The target was a DUF7344 domain-containing protein from Haladaptatus: MQSSNDLNHRGTSDNRNRIISVEDVFEVLTAPERRAVLYVLCRRQKPMAVEELSEDVASVQIGNARDTPERLITSLRHVHLPKLEQFSLVQYDCDSNSVEINRLPLRLKRYLRFTAEDELGVCSEDATA

The starting binder was a nanobody: QVQLQESGGGLVQAGGSLRLSCVASGRTYGLEVLVWFRQAPGKERKFVAAIIGGETLYAESVKGRFTISRDNAKNTVHLQMNSLKPEDTAVYYCHSWGLGPFVNYWGKGTQVTVSS

Predicted structure:
């Protein structure tokens, strides 16, 4: 019954460092740009070029976009995508200019549903995913 | 349109208490996410506490000292701040999401200054 890997319990606990905390969830969700990125990537479910992502993000932010397309792309590259990758929410390859959504933690998906219902006015994509 | 107005800030000695209030006005039904953030001089806004879906959540640095609550009848959110430290000195902002595409509602903020 004894496992040869009893000492790996701490190793397994250390791997939970990749599990996003409630505090980190709110840090992620504070930026409208990061919320929009997650909505776009969850709908596409495939890798996107950052320029294409930026255009889609601007589109879903109708009426609330604050930046020019160039400033938005710059902030995605230097602030938002690195932040999302830090929490393992996306795979972002700045050399290939590509970004893809990861499987999101359940807590983040739950809160993202609340924000999407308020911001997009629909729940149907959530039901079909 | 939602407007958020914070109040209750001020100067207090370390170890003291303050109670912040955030009154929401305008179209307020459907406000499901209510958050307090704070911003120290020269730093980014940081999460303090939230109510989402009836659940209360706290930043680790304030857990046990701060309590967030909501009075739906008055469309008011409170932040009770006890055992205040100089590190809690910041402008405190009330924040909410929703009720339209990507609209963030922010108050003007209320200054909290904790002296030693």
């Amino acid at each position: 019954m004894q496992s040869s890997n009893d000492l790996n319990h701490r190793g397994t606990s250390d791997n939970r460092n990749r599990i996003i905390s409630v505090e980190d969830v709110f840090e992620v969700l504070t930026a409208p740009e990061r919320r929009a990125v997650l909505y776009v990537l969850c709908r596409r479910q495939k890798p996107m070029a950052v320029e294409e992502l930026s255009e889609d993000v601007a589109s879903v932010q109708i009426g609330n976009a604050r930046d020019t397309p160039e400033r938005l792309i710059t902030s995605l590259r230097h602030v938002h995508l690195p932040k999302l990758e830090q929490f393992s929410l996306v795979q972002y390859d700045c050399d290939s200019n590509s970004v893809e959504i990861n499987r999101l933690p359940l807590r983040l998906k739950r809160y993202l549903r609340f924000t999407a219902e308020d911001e997009l006015g629909v729940c149907s994509e959530d039901a079909t995913a | 349109q939602v407007q958020l107005q914070e109040s209750g800030g001020g100067l207090v000695q370390a170890g003291g208490s303050l109670r912040l209030s955030c009154v929401a006005s305008g179209r307020t039904y459907g406000l499901e996410v209510l958050v307090w953030f704070r911003q120290a001089p020269g730093k980014e806004r940081k999460f303090v506490a939230a109510i989402i879906g009836g659940e209360t959540l706290y930043a680790e640095s304030v857990k046990g000292r701060f309590t967030i609550s909501r009075d739906n009848a008055k469309n008011t959110v409170h932040l009770q701040m006890n055992s205040l430290k100089p590190e809690d000195t910041a402008v405190y902002y009330c924040h909410s999401w929703g009720l339209g595409p990507f609209v963030n509602y922010w108050g003007k903020g209320t200054q909290v200054t904790v002296s030693s």

The site was a largely helical surface centred on the target's Phe26, which was surrounded by the binder's Val35, Phe47, Ala50, Ile52, Leu57 and Trp97. CDR2 also covered the target's Val22, Tyr111 and Phe114 and formed a salt bridge from its Glu55 to target Arg107. The framework met target Glu23, while CDR3 reached across to target Pro32 and Arg35.

Residues are numbered sequentially along each chain, without an antibody numbering scheme. All structures and effects on binding described here came from computational prediction, and none was measured in a laboratory. Each variant was built on the best design so far, the incumbent, and compared with it.

Gly100Ser, in CDR3, was expected to reduce affinity. The glycine had only grazed the target's Asp118 and Glu119, yet with serine the binder could not be placed reliably. The loop may have needed a very small residue here or disliked a hydroxyl, but such faint contacts did not settle the cause.

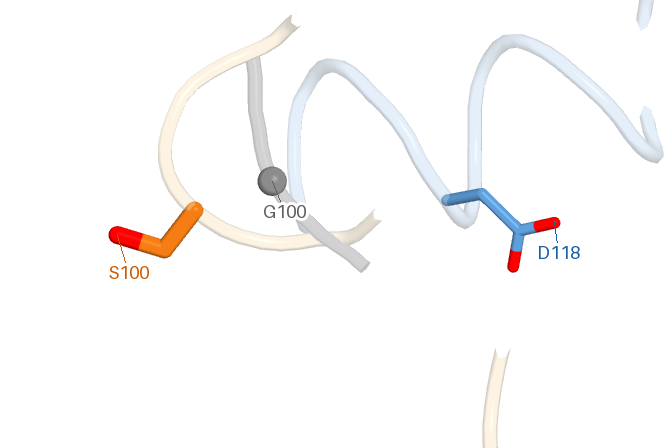
Gly100Ser laid onto the earlier design's pose near target Asp118, with the old side chain in gray, the new one in orange and target residues in blue. Here and below, any dashes link polar atoms that lie close in one sampled model; the description keeps to bonds found in a majority of the models.

The CDR1 edit Glu32Lys was expected to enhance affinity, and this variant became the incumbent. Glutamate had made only marginal contact with the target's Asp118, another acid. Lysine lay against both Asp118 and target Phe114, and the binder's Leu99 also gained contact with Asp118. The charge reversal probably suited this acidic patch, while lysine's long hydrocarbon stem offered a surface for the aromatic ring.

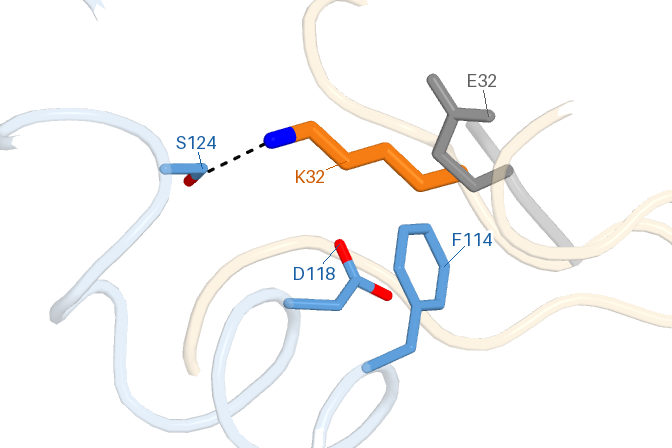
Glu32Lys with target Phe114, Asp118 and Ser124.

Leu31Gly in CDR1, Ile52Val in CDR2 and Asn104Leu in CDR3 were together expected to enhance affinity, and all were carried forward. Gly31 brushed target Asp118, where leucine had lacked a steady partner. Val52 kept isoleucine's contacts with target Tyr111 and Phe114 and restored one with Phe26. Leu104 gave up asparagine's hydrogen bonds to target Thr30 and Arg35, along with its packing against Pro32.

Elsewhere, the backbones of binder Lys32 and Val33 gained hydrogen bonds to target Asp118, which lost its contacts with binder Leu99 and Gly100. A closer fit of CDR1 may have outweighed the losses in CDR3, although no single edit could be credited.

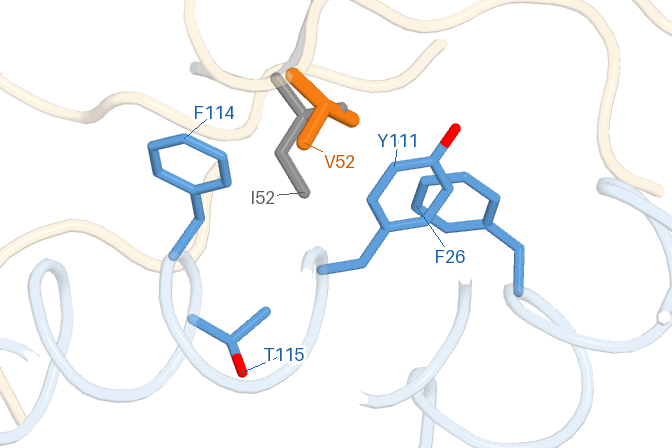
Ile52Val with target Phe26, Tyr111, Phe114 and Thr115.

With Glu55Arg, in CDR2, affinity was expected to fall sharply. In the incumbent, the glutamate formed its salt bridge with target Arg110. Arginine found no lasting partner, and the binder's Ala59 also lost contact with target Glu23. Replacing an acid with a base beside a positive residue probably removed an attraction that helped position the loop.

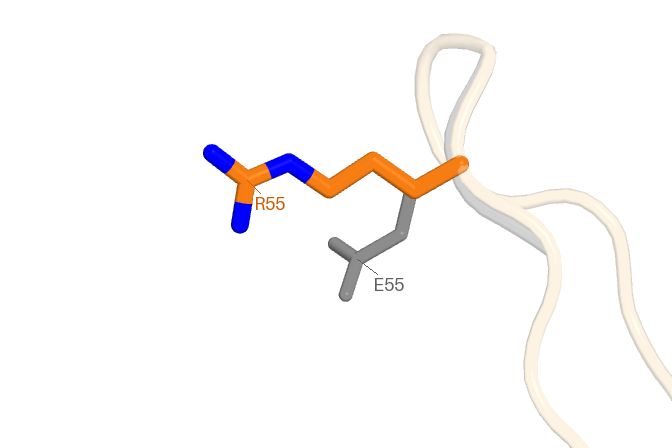
Glu55Arg, with the old binder laid onto the new pose and no target residue close enough to be drawn.

Ala50Lys, also in CDR2, was expected to reduce affinity greatly. Alanine's methyl group had rested against target Phe26, in the middle of the hydrophobic patch, and the lysine variant had no trustworthy binding orientation. There was probably neither room for a long side chain nor any compensation for burying its charge.

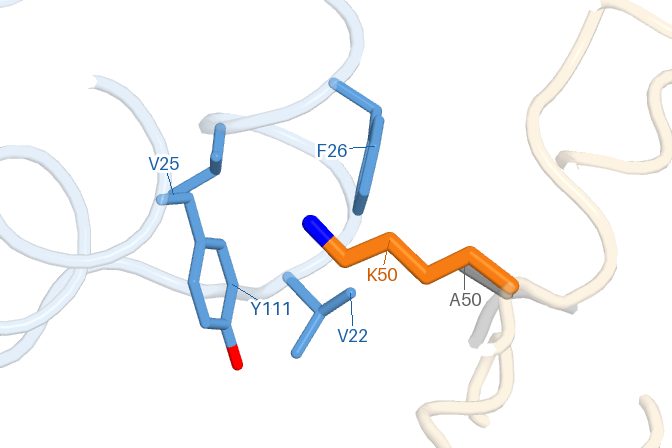
Ala50Lys laid onto the earlier design's pose, with target Val22, Val25, Phe26 and Tyr111.

In CDR3, Leu104Asp left predicted affinity about the same, so the incumbent stayed. Leucine had only skimmed target Arg35, Gly63 and Asn64. Aspartate sat against target Pro32, and the binder's Phe102 picked up target Pro32, Ala36 and Tyr39. These added contacts brought no clear benefit, suggesting that this edge of the interface contributed little.

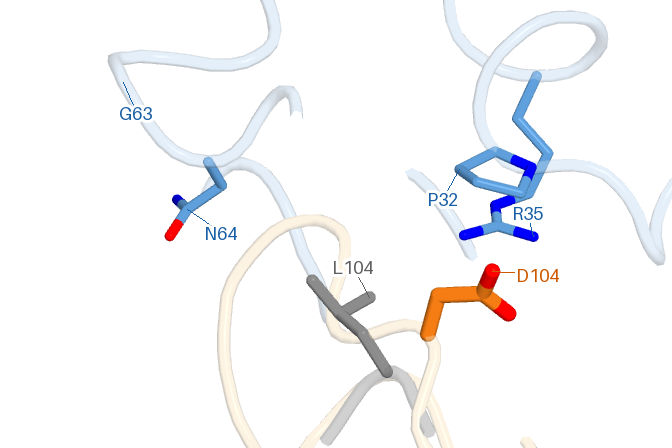
Leu104Asp with target Pro32, Arg35, Gly63 and Asn64.

A variant combining Gly31Leu and Val33Asn in CDR1 with Leu99Gly in CDR3 was expected to reduce affinity severely. Val33 had packed against target Phe114 and Thr115 while its backbone bonded to Asp118, whereas Gly31 had made only light contact and Leu99 nothing consistent. The new complex could not be modelled with confidence. A polar amide in place of valine was a plausible cause, but the other edits could also have altered the loops.

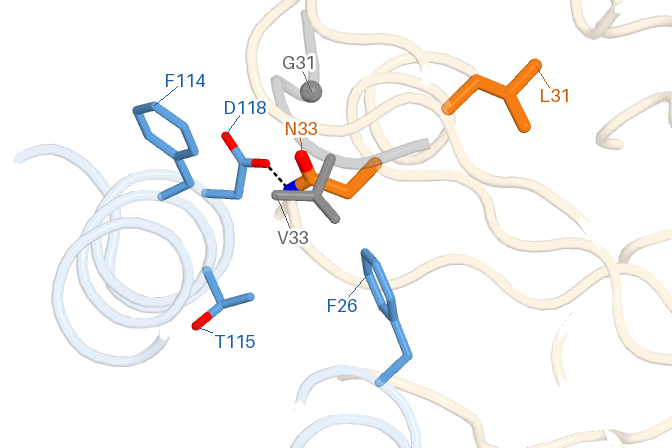
Val33Asn and Gly31Leu with target Phe26, Phe114, Thr115 and Asp118.

Val33Ile, Ala50Gln and Trp97Asp, one in each CDR, were jointly expected to reduce affinity by a wide margin. Ala50 and Trp97 had both touched target Phe26, and the tryptophan had also lain against target Arg35 and hydrogen-bonded to the backbone of Leu29. No dependable arrangement emerged for the variant. Polar groups around Phe26 may have been costly, as may the extra bulk at binder position 33, but their effects could not be separated.

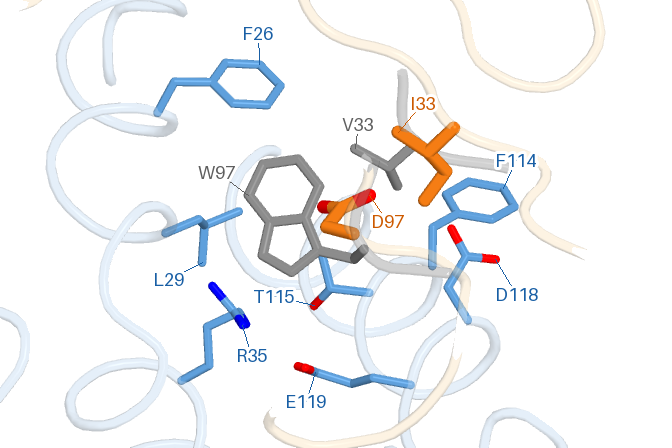
Trp97Asp and Val33Ile laid onto the earlier design's pose, with target Phe26, Leu29, Arg35, Phe114 and Thr115 among the residues drawn.

Glu55Leu was expected to reduce affinity. The salt bridge from CDR2 to target Arg110 gave way to a glancing contact. Because leucine is neutral, this suggested that the acid was useful in itself, and that the earlier loss with arginine reflected more than the added positive charge.

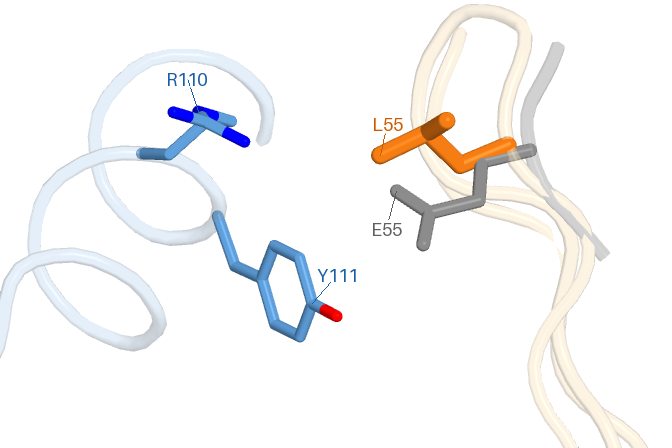
Glu55Leu with target Arg110 and Tyr111.

For Gly53Trp, in CDR2, the expectation was a large reduction in affinity. Glycine had been just within reach of target Phe114, and with tryptophan the binder's placement became uncertain. An aromatic neighbour can be a good partner for an indole, but here the ring may have crowded the interface or disturbed a turn that depended on glycine.

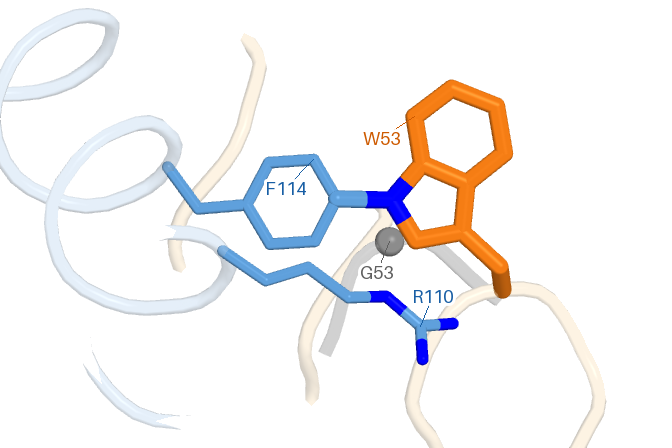
Gly53Trp with target Arg110 and Phe114.

Leu57Pro, further along CDR2, was expected to enhance affinity and was taken into the incumbent. Proline kept leucine's contacts with target Val22 and Tyr111, and the binder's Glu55 gained a hydrogen bond to that tyrosine. Proline's ring restricts the backbone, so it may have held the loop in a favorable shape while still supplying a compact nonpolar surface.

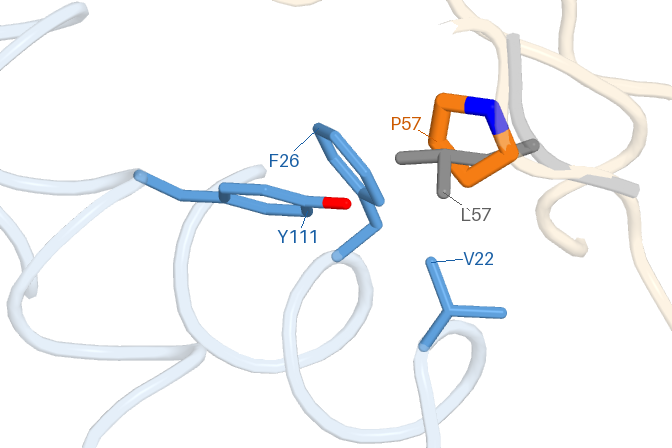
Leu57Pro with target Val22, Phe26 and Tyr111.

At the same position, Pro57Lys was expected to reduce affinity substantially. Lysine still touched target Val22, but it lost Tyr111 and brought its positive charge close to target Arg107. The hydrogen bond from binder Glu55 to Tyr111 disappeared as well. Repulsion and poorer packing probably both contributed.

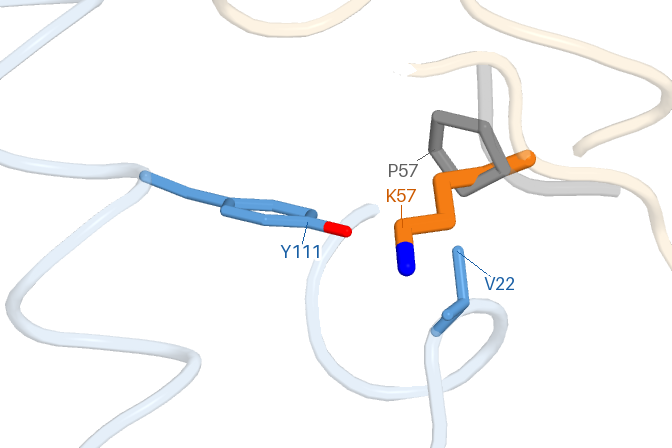
Pro57Lys with target Val22 and Tyr111.

Gly100Ala made no appreciable difference to expected affinity and was not kept. Neither residue held a steady contact with the target from this part of CDR3. Glycine was therefore apparently dispensable in this incumbent, although serine had fared worse in the starting design, where the position lay near the target's acids.

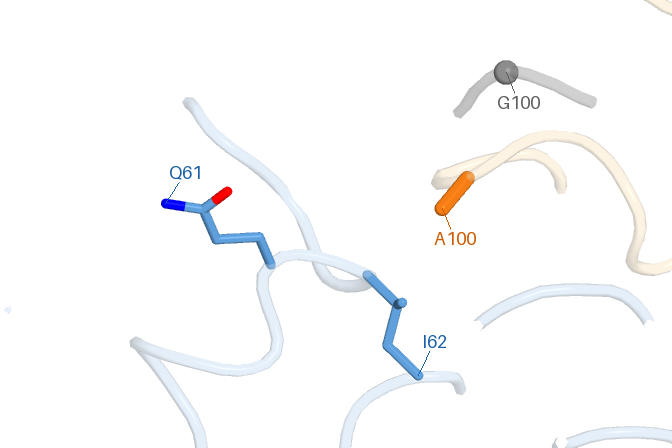
Gly100Ala, with the old binder laid onto the new pose, beside target Gln61 and Ile62.

Tyr29Asp in CDR1, together with Trp97Val and Val103Thr in CDR3, was expected to leave affinity roughly unchanged, and the incumbent stood. Binder position 29 had no consistent contact before or after. Val97 retained tryptophan's contacts with target Leu29, Arg35 and Thr115 but no longer reached Phe26, while Thr103 hydrogen-bonded to target Arg35 where valine had been unengaged.

In CDR1, Val33 gained contact with target Phe26 but lost its backbone bond to Asp118, against which binder Lys32 now packed. Gains and losses may have cancelled, so a smaller nonpolar residue could serve at position 97, at least in this combination.

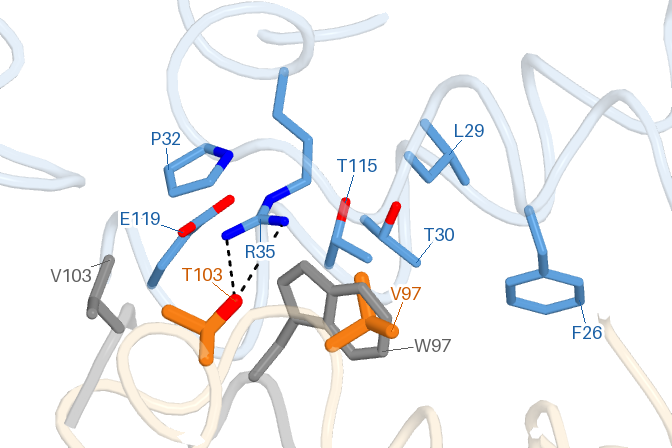
Trp97Val and Val103Thr with target Phe26, Leu29, Thr30, Pro32, Arg35, Thr115 and Glu119.

After Leu99Ile, in CDR3, predicted affinity was much as before, and leucine was retained. Neither isomer engaged the target consistently, so moving the branch point of the side chain presumably had little to act on.

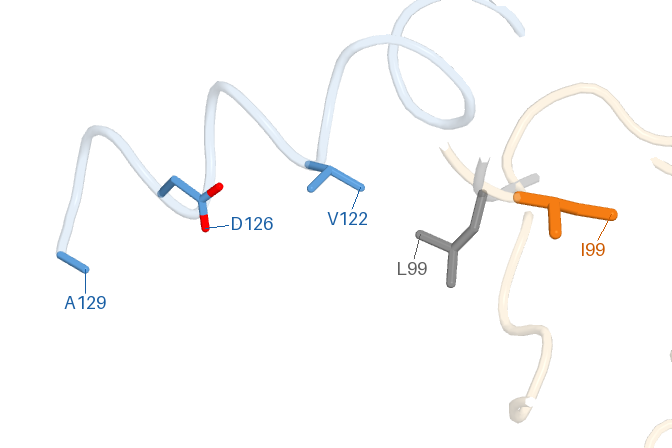
Leu99Ile with target Val122, Asp126 and Ala129.

The CDR2 edit Glu55Lys was expected to reduce affinity. It removed both the salt bridge to target Arg110 and the hydrogen bond to target Tyr111, leaving a positive charge near the arginine. Since arginine, leucine and lysine had all fared worse than glutamate, loss of the carboxylate was the simplest shared explanation. The contacts did not establish why arginine had cost the most.

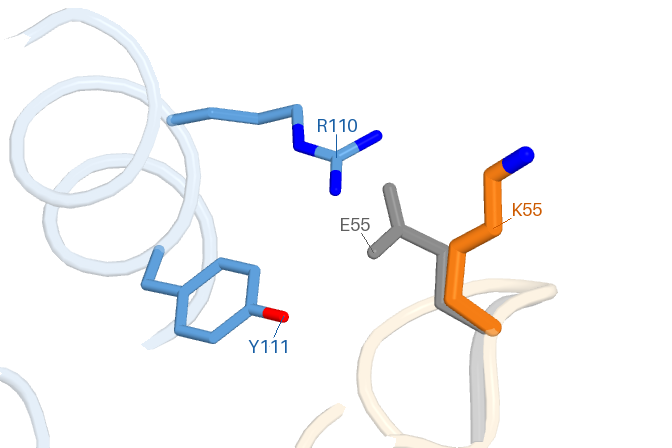
Glu55Lys with target Arg110 and Tyr111.

Pro57Phe in CDR2 came with Trp97Tyr and Leu99Gly in CDR3, and the set was expected to reduce affinity greatly. Phe57 still met target Val22 and Tyr111, but binder Glu55 lost its hydrogen bond to the tyrosine. Tyr97 kept target Arg35 and Thr115 while losing Phe26 and Leu29, although binder Val33 gained contact with Phe26. Position 99 remained without a steady partner. Looser loops and thinner hydrophobic packing could each have mattered, and no edit could be blamed alone.

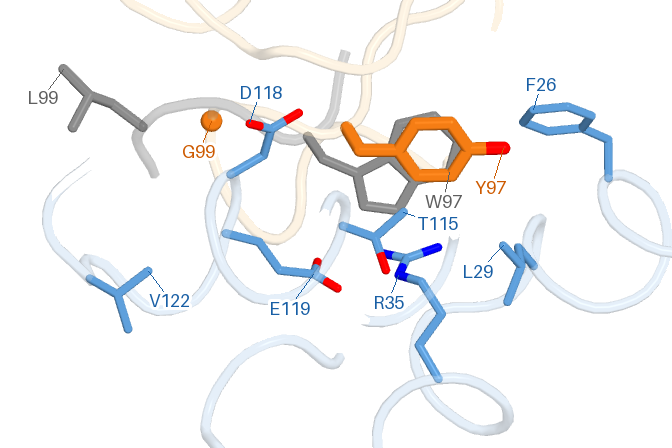
Trp97Tyr and Leu99Gly with target Phe26, Leu29, Arg35, Thr115, Asp118, Glu119 and Val122.

The best design overall carried Leu31Gly, Glu32Lys, Ile52Val, Leu57Pro and Asn104Leu. It was predicted to bind far better than the starting nanobody, and its interface was modelled with moderate confidence.

Its sequence was: QVQLQESGGGLVQAGGSLRLSCVASGRTYGGKVLVWFRQAPGKERKFVAAIVGGETPYAESVKGRFTISRDNAKNTVHLQMNSLKPEDTAVYYCHSWGLGPFVLYWGKGTQVTVSS

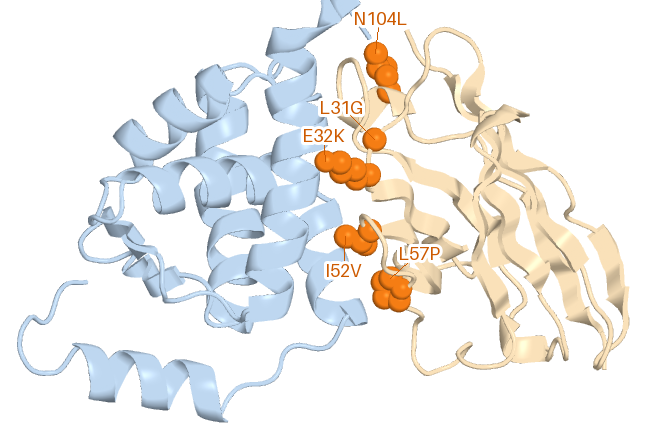
The whole final complex, with the target in pale blue, the binder in pale orange and the side chains that differ from the start as orange spheres.

The predictions favored a close nonpolar enclosure for target Phe26, built from the binder's Val35, Phe37, Phe47, Ala50, Val52 and Trp97, although the first three were never varied. Position 50 appeared to need a small side chain, and position 97 a hydrophobic one able to reach target Leu29. In CDR1, the preference was for lysine at 32, which lay against target Phe114 and ultimately formed a salt bridge with Glu117, beside a nonpolar Val33, with both backbones bonding to target Asp118. In CDR2, it was for glutamate at 55, facing target Arg110 and Tyr111, and a compact, rigid proline at 57.

The predictions argued against positive charge at binder positions 55 and 57, a long charged residue at 50 and bulk at 53, and less directly against polar replacements at 33 and 97. Positions 99, 100 and 104 tolerated some substitutions without benefit. What the models favored most was a snug hydrophobic centre with complementary charges on either side: positive toward the target's Glu117 and Asp118, and negative toward its Arg107 and Arg110.